# Substitutions in a minibinder against rice glutaredoxin-S11

The target was the glutaredoxin domain of monothiol glutaredoxin-S11 from Oryza sativa subsp. japonica.

Target sequence: EDRLKALISSAPVMLFMKGTPDAPRCGFSSKVVNALKQAGVSFGAFDILSDEEVRQGLKTYSNWPTFPQLYYKSELIGGCDIVLELEKSGELKSTLSE

The starting design was an 88-residue minibinder: SNNLTPAEKKEEKETRKELIKLIKKMIKEFKKIIKEKTDKDLIKMLKDDIDRLNDILEVVEKINLKNLRYMMEQSKRMRKKGLRKAYN

Co-folded model of the target and the binder:
């Protein structure tokens, strides 16, 4: 849990995804990366396929079973559907602003 | 440790059972479509969907009522879209 908290807080906007921003491994993860890039939001990323302990731990820690998971200031914003909803409403950048 | 009413506890148990049934059915349906179809974009989408459904199934016993409701609705939408793209 302490390791998960450290990863979550390692950037103000932190994305846990399947693959990397340059090589997403899942369409859901790819859509969130694209939404963040289009909004001009800087973000950290962690490829949960690289670490099964982190993958399984985040499911229970957040009570959210799927990826991607987007955190802002260590609080779960949501997954793909919520991020795309914020993008559609024009609120994505403002939600992730300091 | 949760503060669910008796009605909510009943709903939680029933929704969890229904979600498990739906997910297992969807995985079977999507695997059948993957074997039937040659559209690579559709196949990739359905493989991603199956992977997400397995993520849910792995922890379904620990998901709280709020998220069970959400996952139920999202799974229904996923199924509708997958079947529509495969057969329409």
């Amino acid at each position: 849990e302490d390791r998960l908290k450290a990863l979550i807080s390692s950037a103000p906007v932190m994305l846990f995804m399947k693959g990397t921003p340059d090589a997403p491994r899942c369409g859901f993860s790819s859509k969130v990366v694209n939404a963040l890039k289009q909004a001009g939001v800087s973000f950290g990323a962690f490829d949960i396929l690289s670490d099964e302990e982190v993958r399984q731990g985040l499911k229970t820690y957040s009570n959210w079973p799927t990826f991607p998971q987007l955190y802002y200031k260590s609080e779960l914003i949501g997954g793909c559907d919520i991020v795309l909803e914020l993008e559609k409403s024009g609120e994505l950048k403002s939600t992730l602003s300091e | 440790s949760n503060n669910l009413t008796p009605a909510e506890k009943k709903e939680e148990k029933e929704t969890r059972k229904e979600l498990i049934k739906l997910i297992k059915k969807m995985i079977k349906e999507f695997k059948k479509i993957i074997k039937e179809k040659t559209d690579k974009d559709l196949i990739k989408m359905l493989k991603d969907d199956i992977d997400r459904l397995n993520d849910i199934l792995e922890v379904v016993e620990k998901i709280n009522l709020k998220n069970l409701r959400y996952m139920m609705e999202q799974s229904k939408r996923m199924r509708k879209k997958g079947l529509r793209k495969a057969y329409n």

The site on the target included a loop running through N63, W64, P65, T66 and F67, the basic side chains of K18, R55 and K59, a patch formed by C26, G27 and F28, and a helical stretch carrying D81. The binder faced it with its second and third helices and the loop between them.

All structures and binding effects described here were predicted by computation, and none is an experimental result. Each mutant was made from the best design so far and compared with it.

## The helix 2 aspartates and the face of helix 3

The first mutant changed D to L at position 48, in the binder's second helix, and the predicted effect was strongly negative. The aspartate had rested against target C26 and formed a hydrogen bond with the backbone of target G27. With leucine, the binder could not be placed reliably on the target. A leucine side chain cannot accept a hydrogen bond, which may explain the loss.

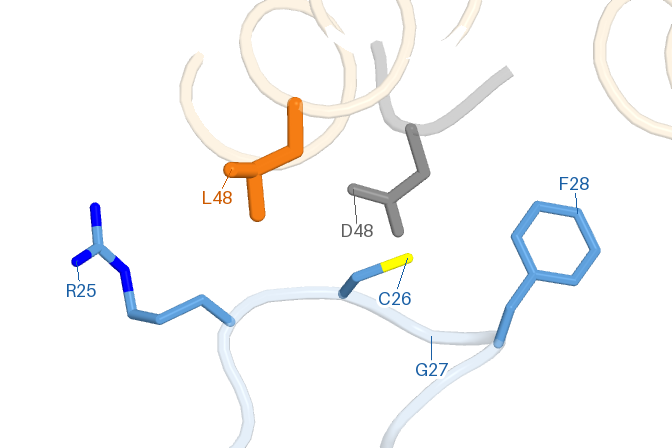
D to L at binder position 48, with the old side chain in gray, the new one in orange and target R25, C26, G27 and F28 in blue. The close-ups each come from a single predicted structure, whose polar contacts are dashed; the text follows the consensus of the predictions, so the two can differ.

Further along that helix, D to L at position 55 made predicted affinity fall sharply. The aspartate had formed salt bridges with target K18, R55 and K59, lain against K59 and T66, and made a backbone hydrogen bond to K59. The mutant had no dependable binding arrangement, probably because nothing at this position now balanced the clustered positive charges.

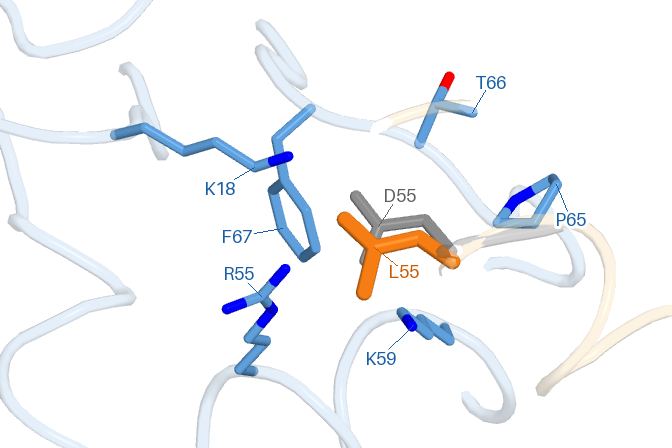
D to L at binder position 55, overlaid on the earlier design's pose beside target K18, R55, K59 and T66.

In helix 3, M to F at position 71 gave a predicted gain. Methionine had contacted target W64 and P65, and phenylalanine kept both while also reaching T66. A broad, rigid ring plausibly covered this loop better than a flexible chain. The substitution was carried forward.

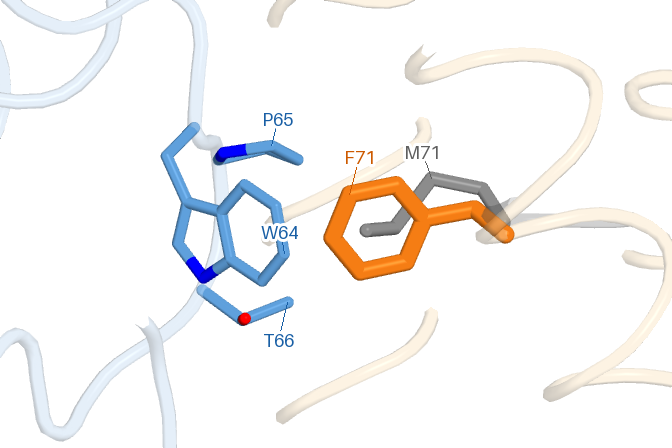
M to F at binder position 71, with target W64, P65 and T66.

The next mutant combined D to N at position 48 with I to V at position 63, in the binder's loop, and the modelled interface deteriorated badly. Binder D48 had touched target C26 and F28 and bonded to the G27 backbone, while binder I63 had sat against target P65. No reliable complex emerged to show new contacts. Either the missing charge or the shorter loop side chain could have been responsible.

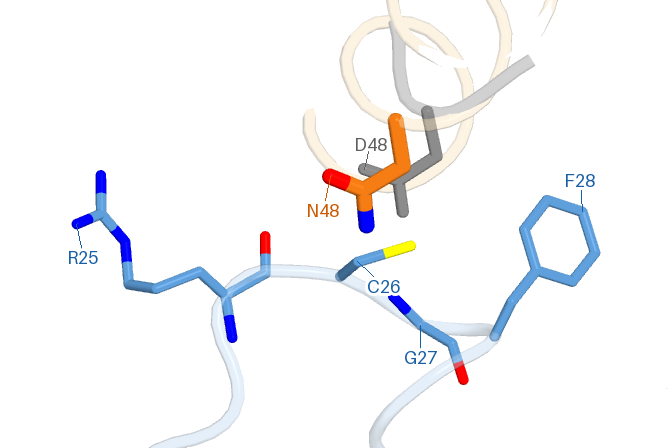
D to N at binder position 48, with target R25, C26, G27 and F28.

Changing Y to L at position 70, in helix 3, produced a large predicted loss. Leucine still met target W64, as tyrosine had. Elsewhere, however, binder R52 lost its salt bridge to target D81, binder I56 left target P65, and binder K62 lost its backbone hydrogen bond to target N63. The aromatic ring may therefore have helped to seat the whole binder.

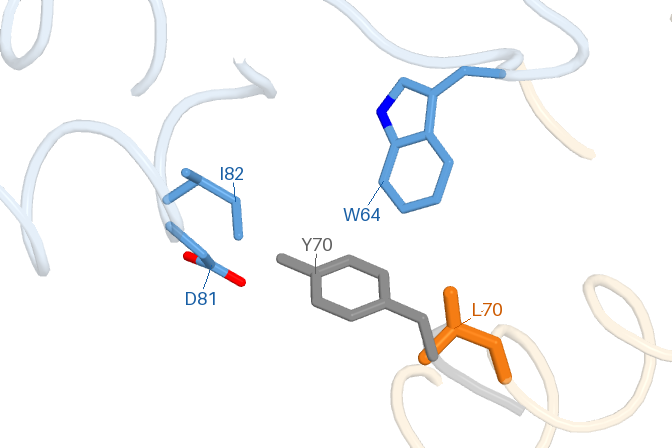
Y to L at binder position 70, with target W64, D81 and I82.

With D to A at position 55, the modelled interaction got much weaker. Alanine could not replace the salt bridges to target K18, R55 and K59, and the binder's placement became uncertain. Since small alanine and bulky leucine both fared poorly, the missing carboxylate was a likelier cause than crowding.

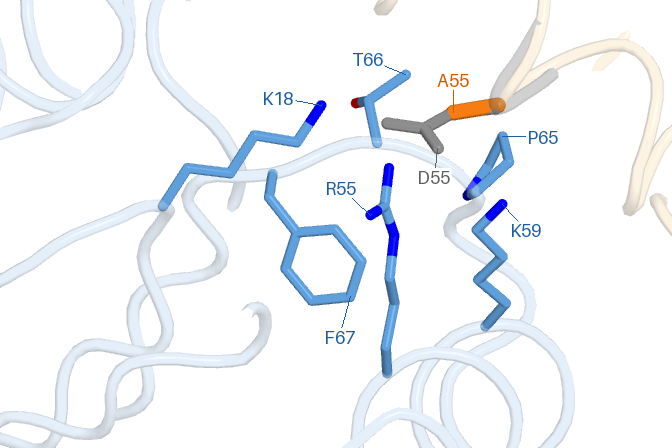
D to A at binder position 55, superimposed on the earlier design's pose near target K18, R55, K59 and T66.

Pairing D to N at position 48 with I to S at position 63 had a strongly negative predicted effect. The original residues had engaged the target's C26 to F28 patch and P65, respectively, but this mutant gave no trustworthy docked structure. Asparagine lacks aspartate's charge, and serine offers a proline ring little nonpolar surface, though their contributions could not be separated.

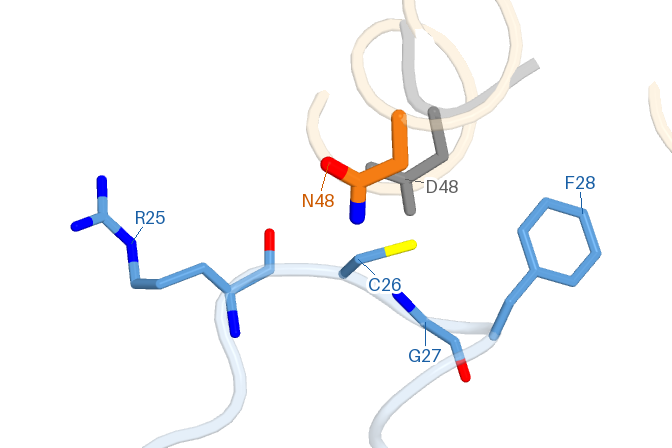
D to N at binder position 48, shown beside target R25, C26, G27 and F28.

## The polar contacts of helix 2

Predicted affinity fell steeply with D to Y at position 51. The aspartate had formed salt bridges with target K18 and R55. Tyrosine lay against both and hydrogen bonded to R55, while binder F71 lost touch with target T66. Contact from a large neutral ring was apparently a poor exchange for charge pairing.

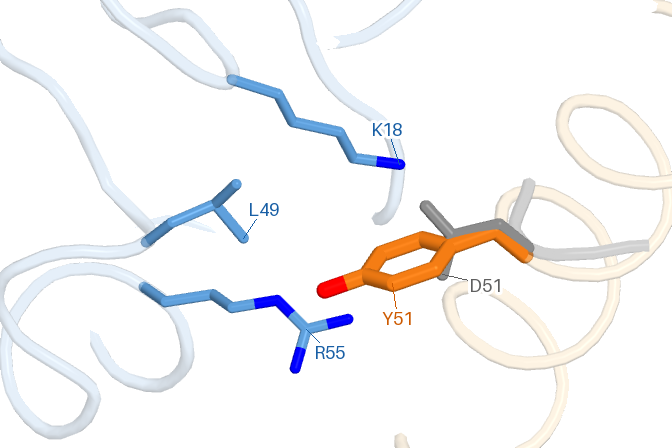
D to Y at binder position 51, with target K18, L49 and R55.

A mutant carrying D to S at position 48 and K to R at position 62, at the end of helix 2, showed a large predicted loss. Serine stayed against target C26 but lost F28 and the bond to the G27 backbone. Arginine only grazed target T60, whereas lysine had made a backbone hydrogen bond to target N63.

Other contacts shifted too. Binder R52 traded its salt bridge with target D81 for hydrogen bonds to target T66 and the F67 backbone, and binder Y70 bonded to target D81. Binder D55 lost its backbone bond to target K59 and its contact with T66. The new hydrogen bonds evidently did not compensate, and neither substitution could be blamed alone.

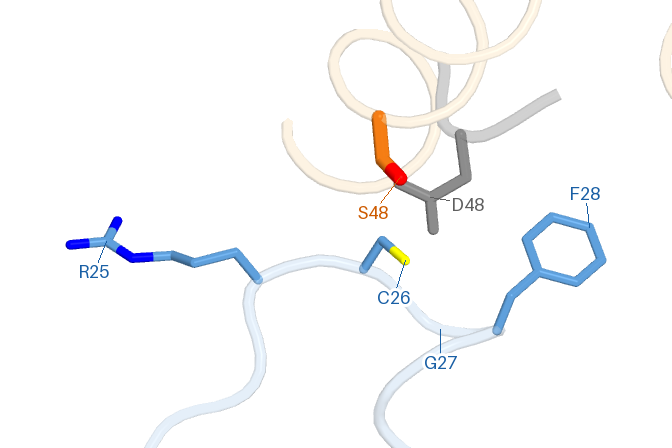
D to S at binder position 48, with target R25, C26, G27 and F28.

After R to N at position 52, the modelled interaction got weaker. Asparagine kept arginine's contacts with target F28 and T66 and added a hydrogen bond to K18, but the salt bridge to D81 was gone. Binder Q74 picked up a hydrogen bond to target D81, and binder F71 lost target T66. Arginine's reach and charge seemed to suit this position better.

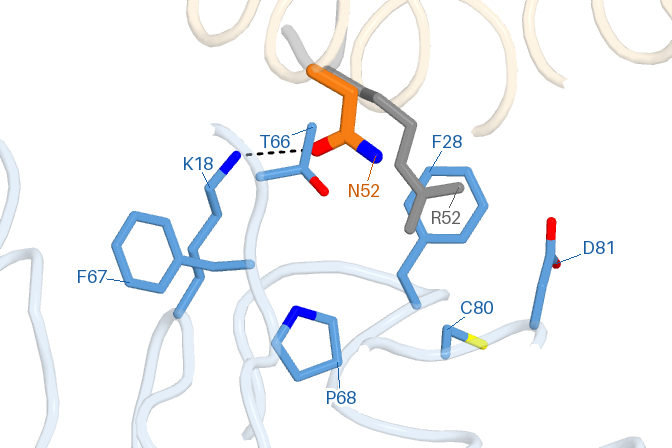
R to N at binder position 52, with target residues including K18, F28, T66 and D81.

## Around the target's N63 to T66 loop

Substituting N to L at position 64, in the binder's loop, left predicted affinity essentially unchanged. Leucine lost the side-chain hydrogen bond to target N63 but preserved the backbone bond and the close contact, suggesting that the amide added little. The substitution was not kept.

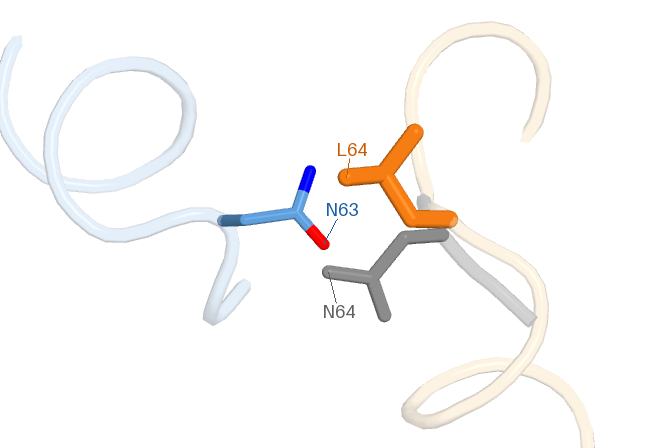
N to L at binder position 64, with target N63.

The modelled interface deteriorated greatly with F to V at position 71. Phenylalanine had spanned target W64, P65 and T66, whereas valine reached only P65. Binder N67 also came away from target W64, and binder R52 exchanged its salt bridge to target D81 for a bond to the F67 backbone. Across valine, methionine and phenylalanine, wider coverage of the loop appeared to be favored.

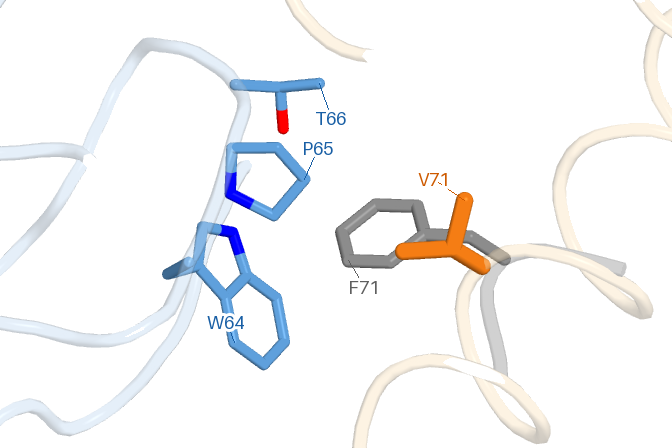
F to V at binder position 71, with target W64, P65 and T66.

On its own, I to T at position 63 caused a large predicted loss. Isoleucine had leaned on target P65, while threonine merely brushed N63. Also lost were the contact of binder I56 with target P65, the backbone bond of binder D55 to target K59, and the salt bridge of binder R52 to target D81. A larger, fully nonpolar side chain here probably steadied the neighboring helix.

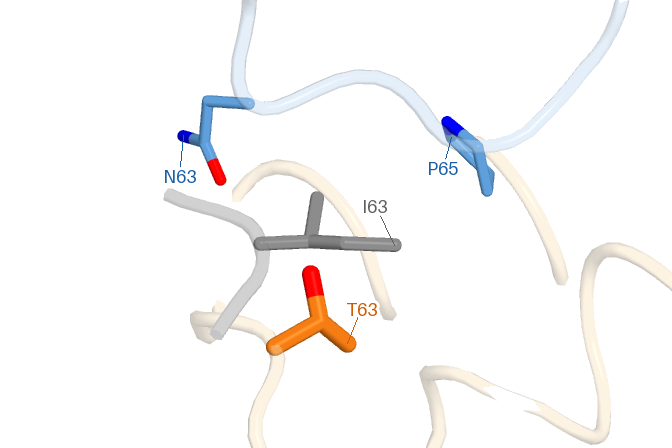
I to T at binder position 63, with target N63 and P65.

With V to I at position 59, in helix 2, predicted affinity rose. Both side chains sat against target K59 and P65, so the contacts alone did not explain the gain, although the extra carbon may have filled the space more snugly. This mutant, which also carried F71, became the best design so far.

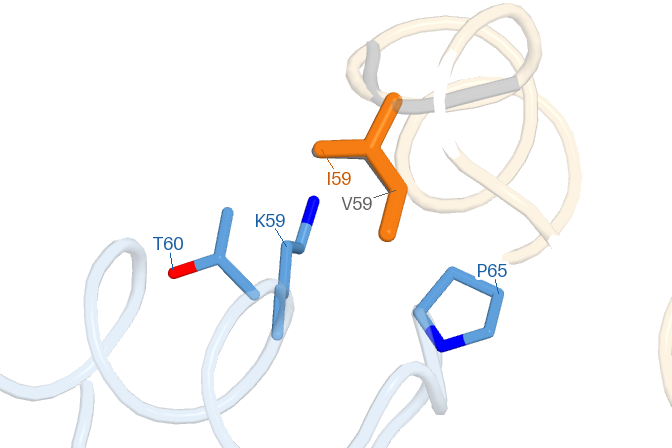
V to I at binder position 59, with target K59, T60 and P65.

## Around target F28

Combining R to V at position 52 with I to V at position 63 had a negative predicted effect. Binder V52 still met target F28 and T66 but lacked the hydrogen bond to the F67 backbone that arginine made in the best design so far. Binder V63 only skimmed target N63 and P65, where isoleucine had rested on the proline. Shortening either side chain could have contributed.

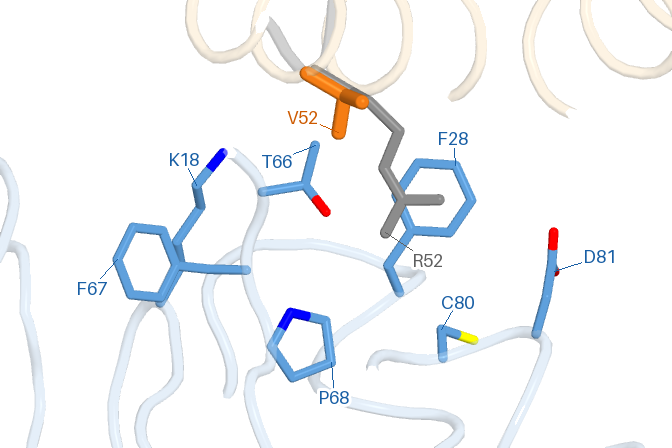
R to V at binder position 52, with target residues including F28, T66, F67 and D81.

The modelled interface improved with D to Y at position 49, in helix 2, together with M to L at position 72, in helix 3. The aspartate had hardly reached target F28, whereas tyrosine settled against it. Neither residue at position 72 contacted the target consistently, and binder E58 now lay near the like charge of target E52. The aromatic pairing was a plausible source of the gain, but leucine might have helped within the binder. Both substitutions were carried forward.

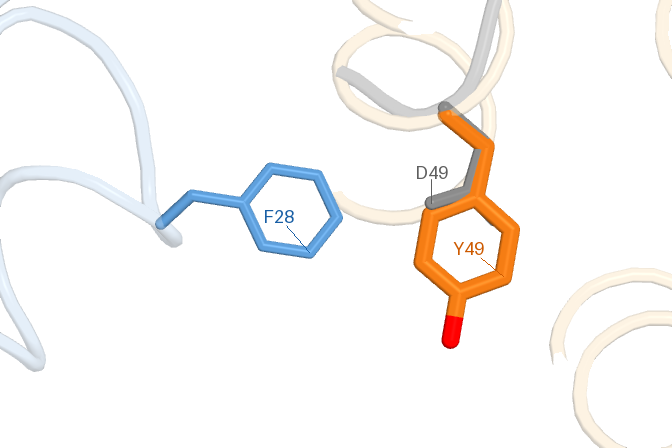
D to Y at binder position 49, with target F28.

Changing D to G at position 48 made the modelled interaction weaker. Glycine lost the contact with target C26 and the bond to the G27 backbone, leaving a marginal touch on F28. Binder R52 switched from target D81 to the F67 backbone. The missing aspartate interactions were a likely cause, and glycine may also have loosened the helix. The substitution was dropped.

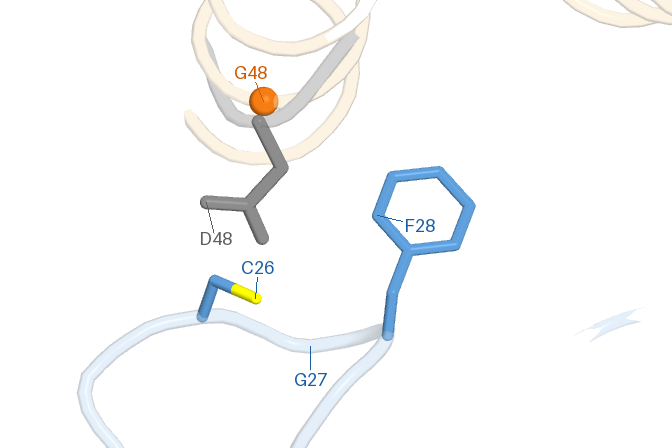
D to G at binder position 48, with target C26, G27 and F28.

## The interface as a whole

The best design overall carried D to Y at position 49, V to I at position 59, M to F at position 71 and M to L at position 72. It showed a large predicted gain over the start, and its interface was modelled with confidence.

Its sequence was: SNNLTPAEKKEEKETRKELIKLIKKMIKEFKKIIKEKTDKDLIKMLKDYIDRLNDILEIVEKINLKNLRYFLEQSKRMRKKGLRKAYN

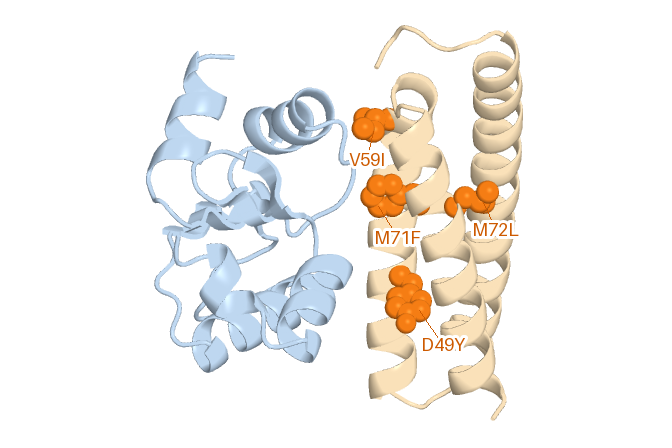
The whole final complex, with the target in pale blue, the binder in pale orange and the side chains that differ from the start as orange spheres.

For this target, the predictions favored aspartates at binder positions 51 and 55, facing the basic patch around target K18, and another at position 48, bonding to the target's G27 backbone. They preferred arginine at position 52, long enough to lie along target F28 and T66 and reach D81 or the F67 backbone.

Around target W64 and P65, they favored substantial hydrophobic side chains on the binder: isoleucine at 59 and 63, tyrosine at 70 and phenylalanine at 71. Tyrosine at 49, against target F28, was favored in company with leucine at 72, while position 64 tolerated leucine. The changes to avoid, according to the predictions, were removing the charge at binder positions 48, 51, 52 or 55 and shrinking the side chains at 63, 70 or 71.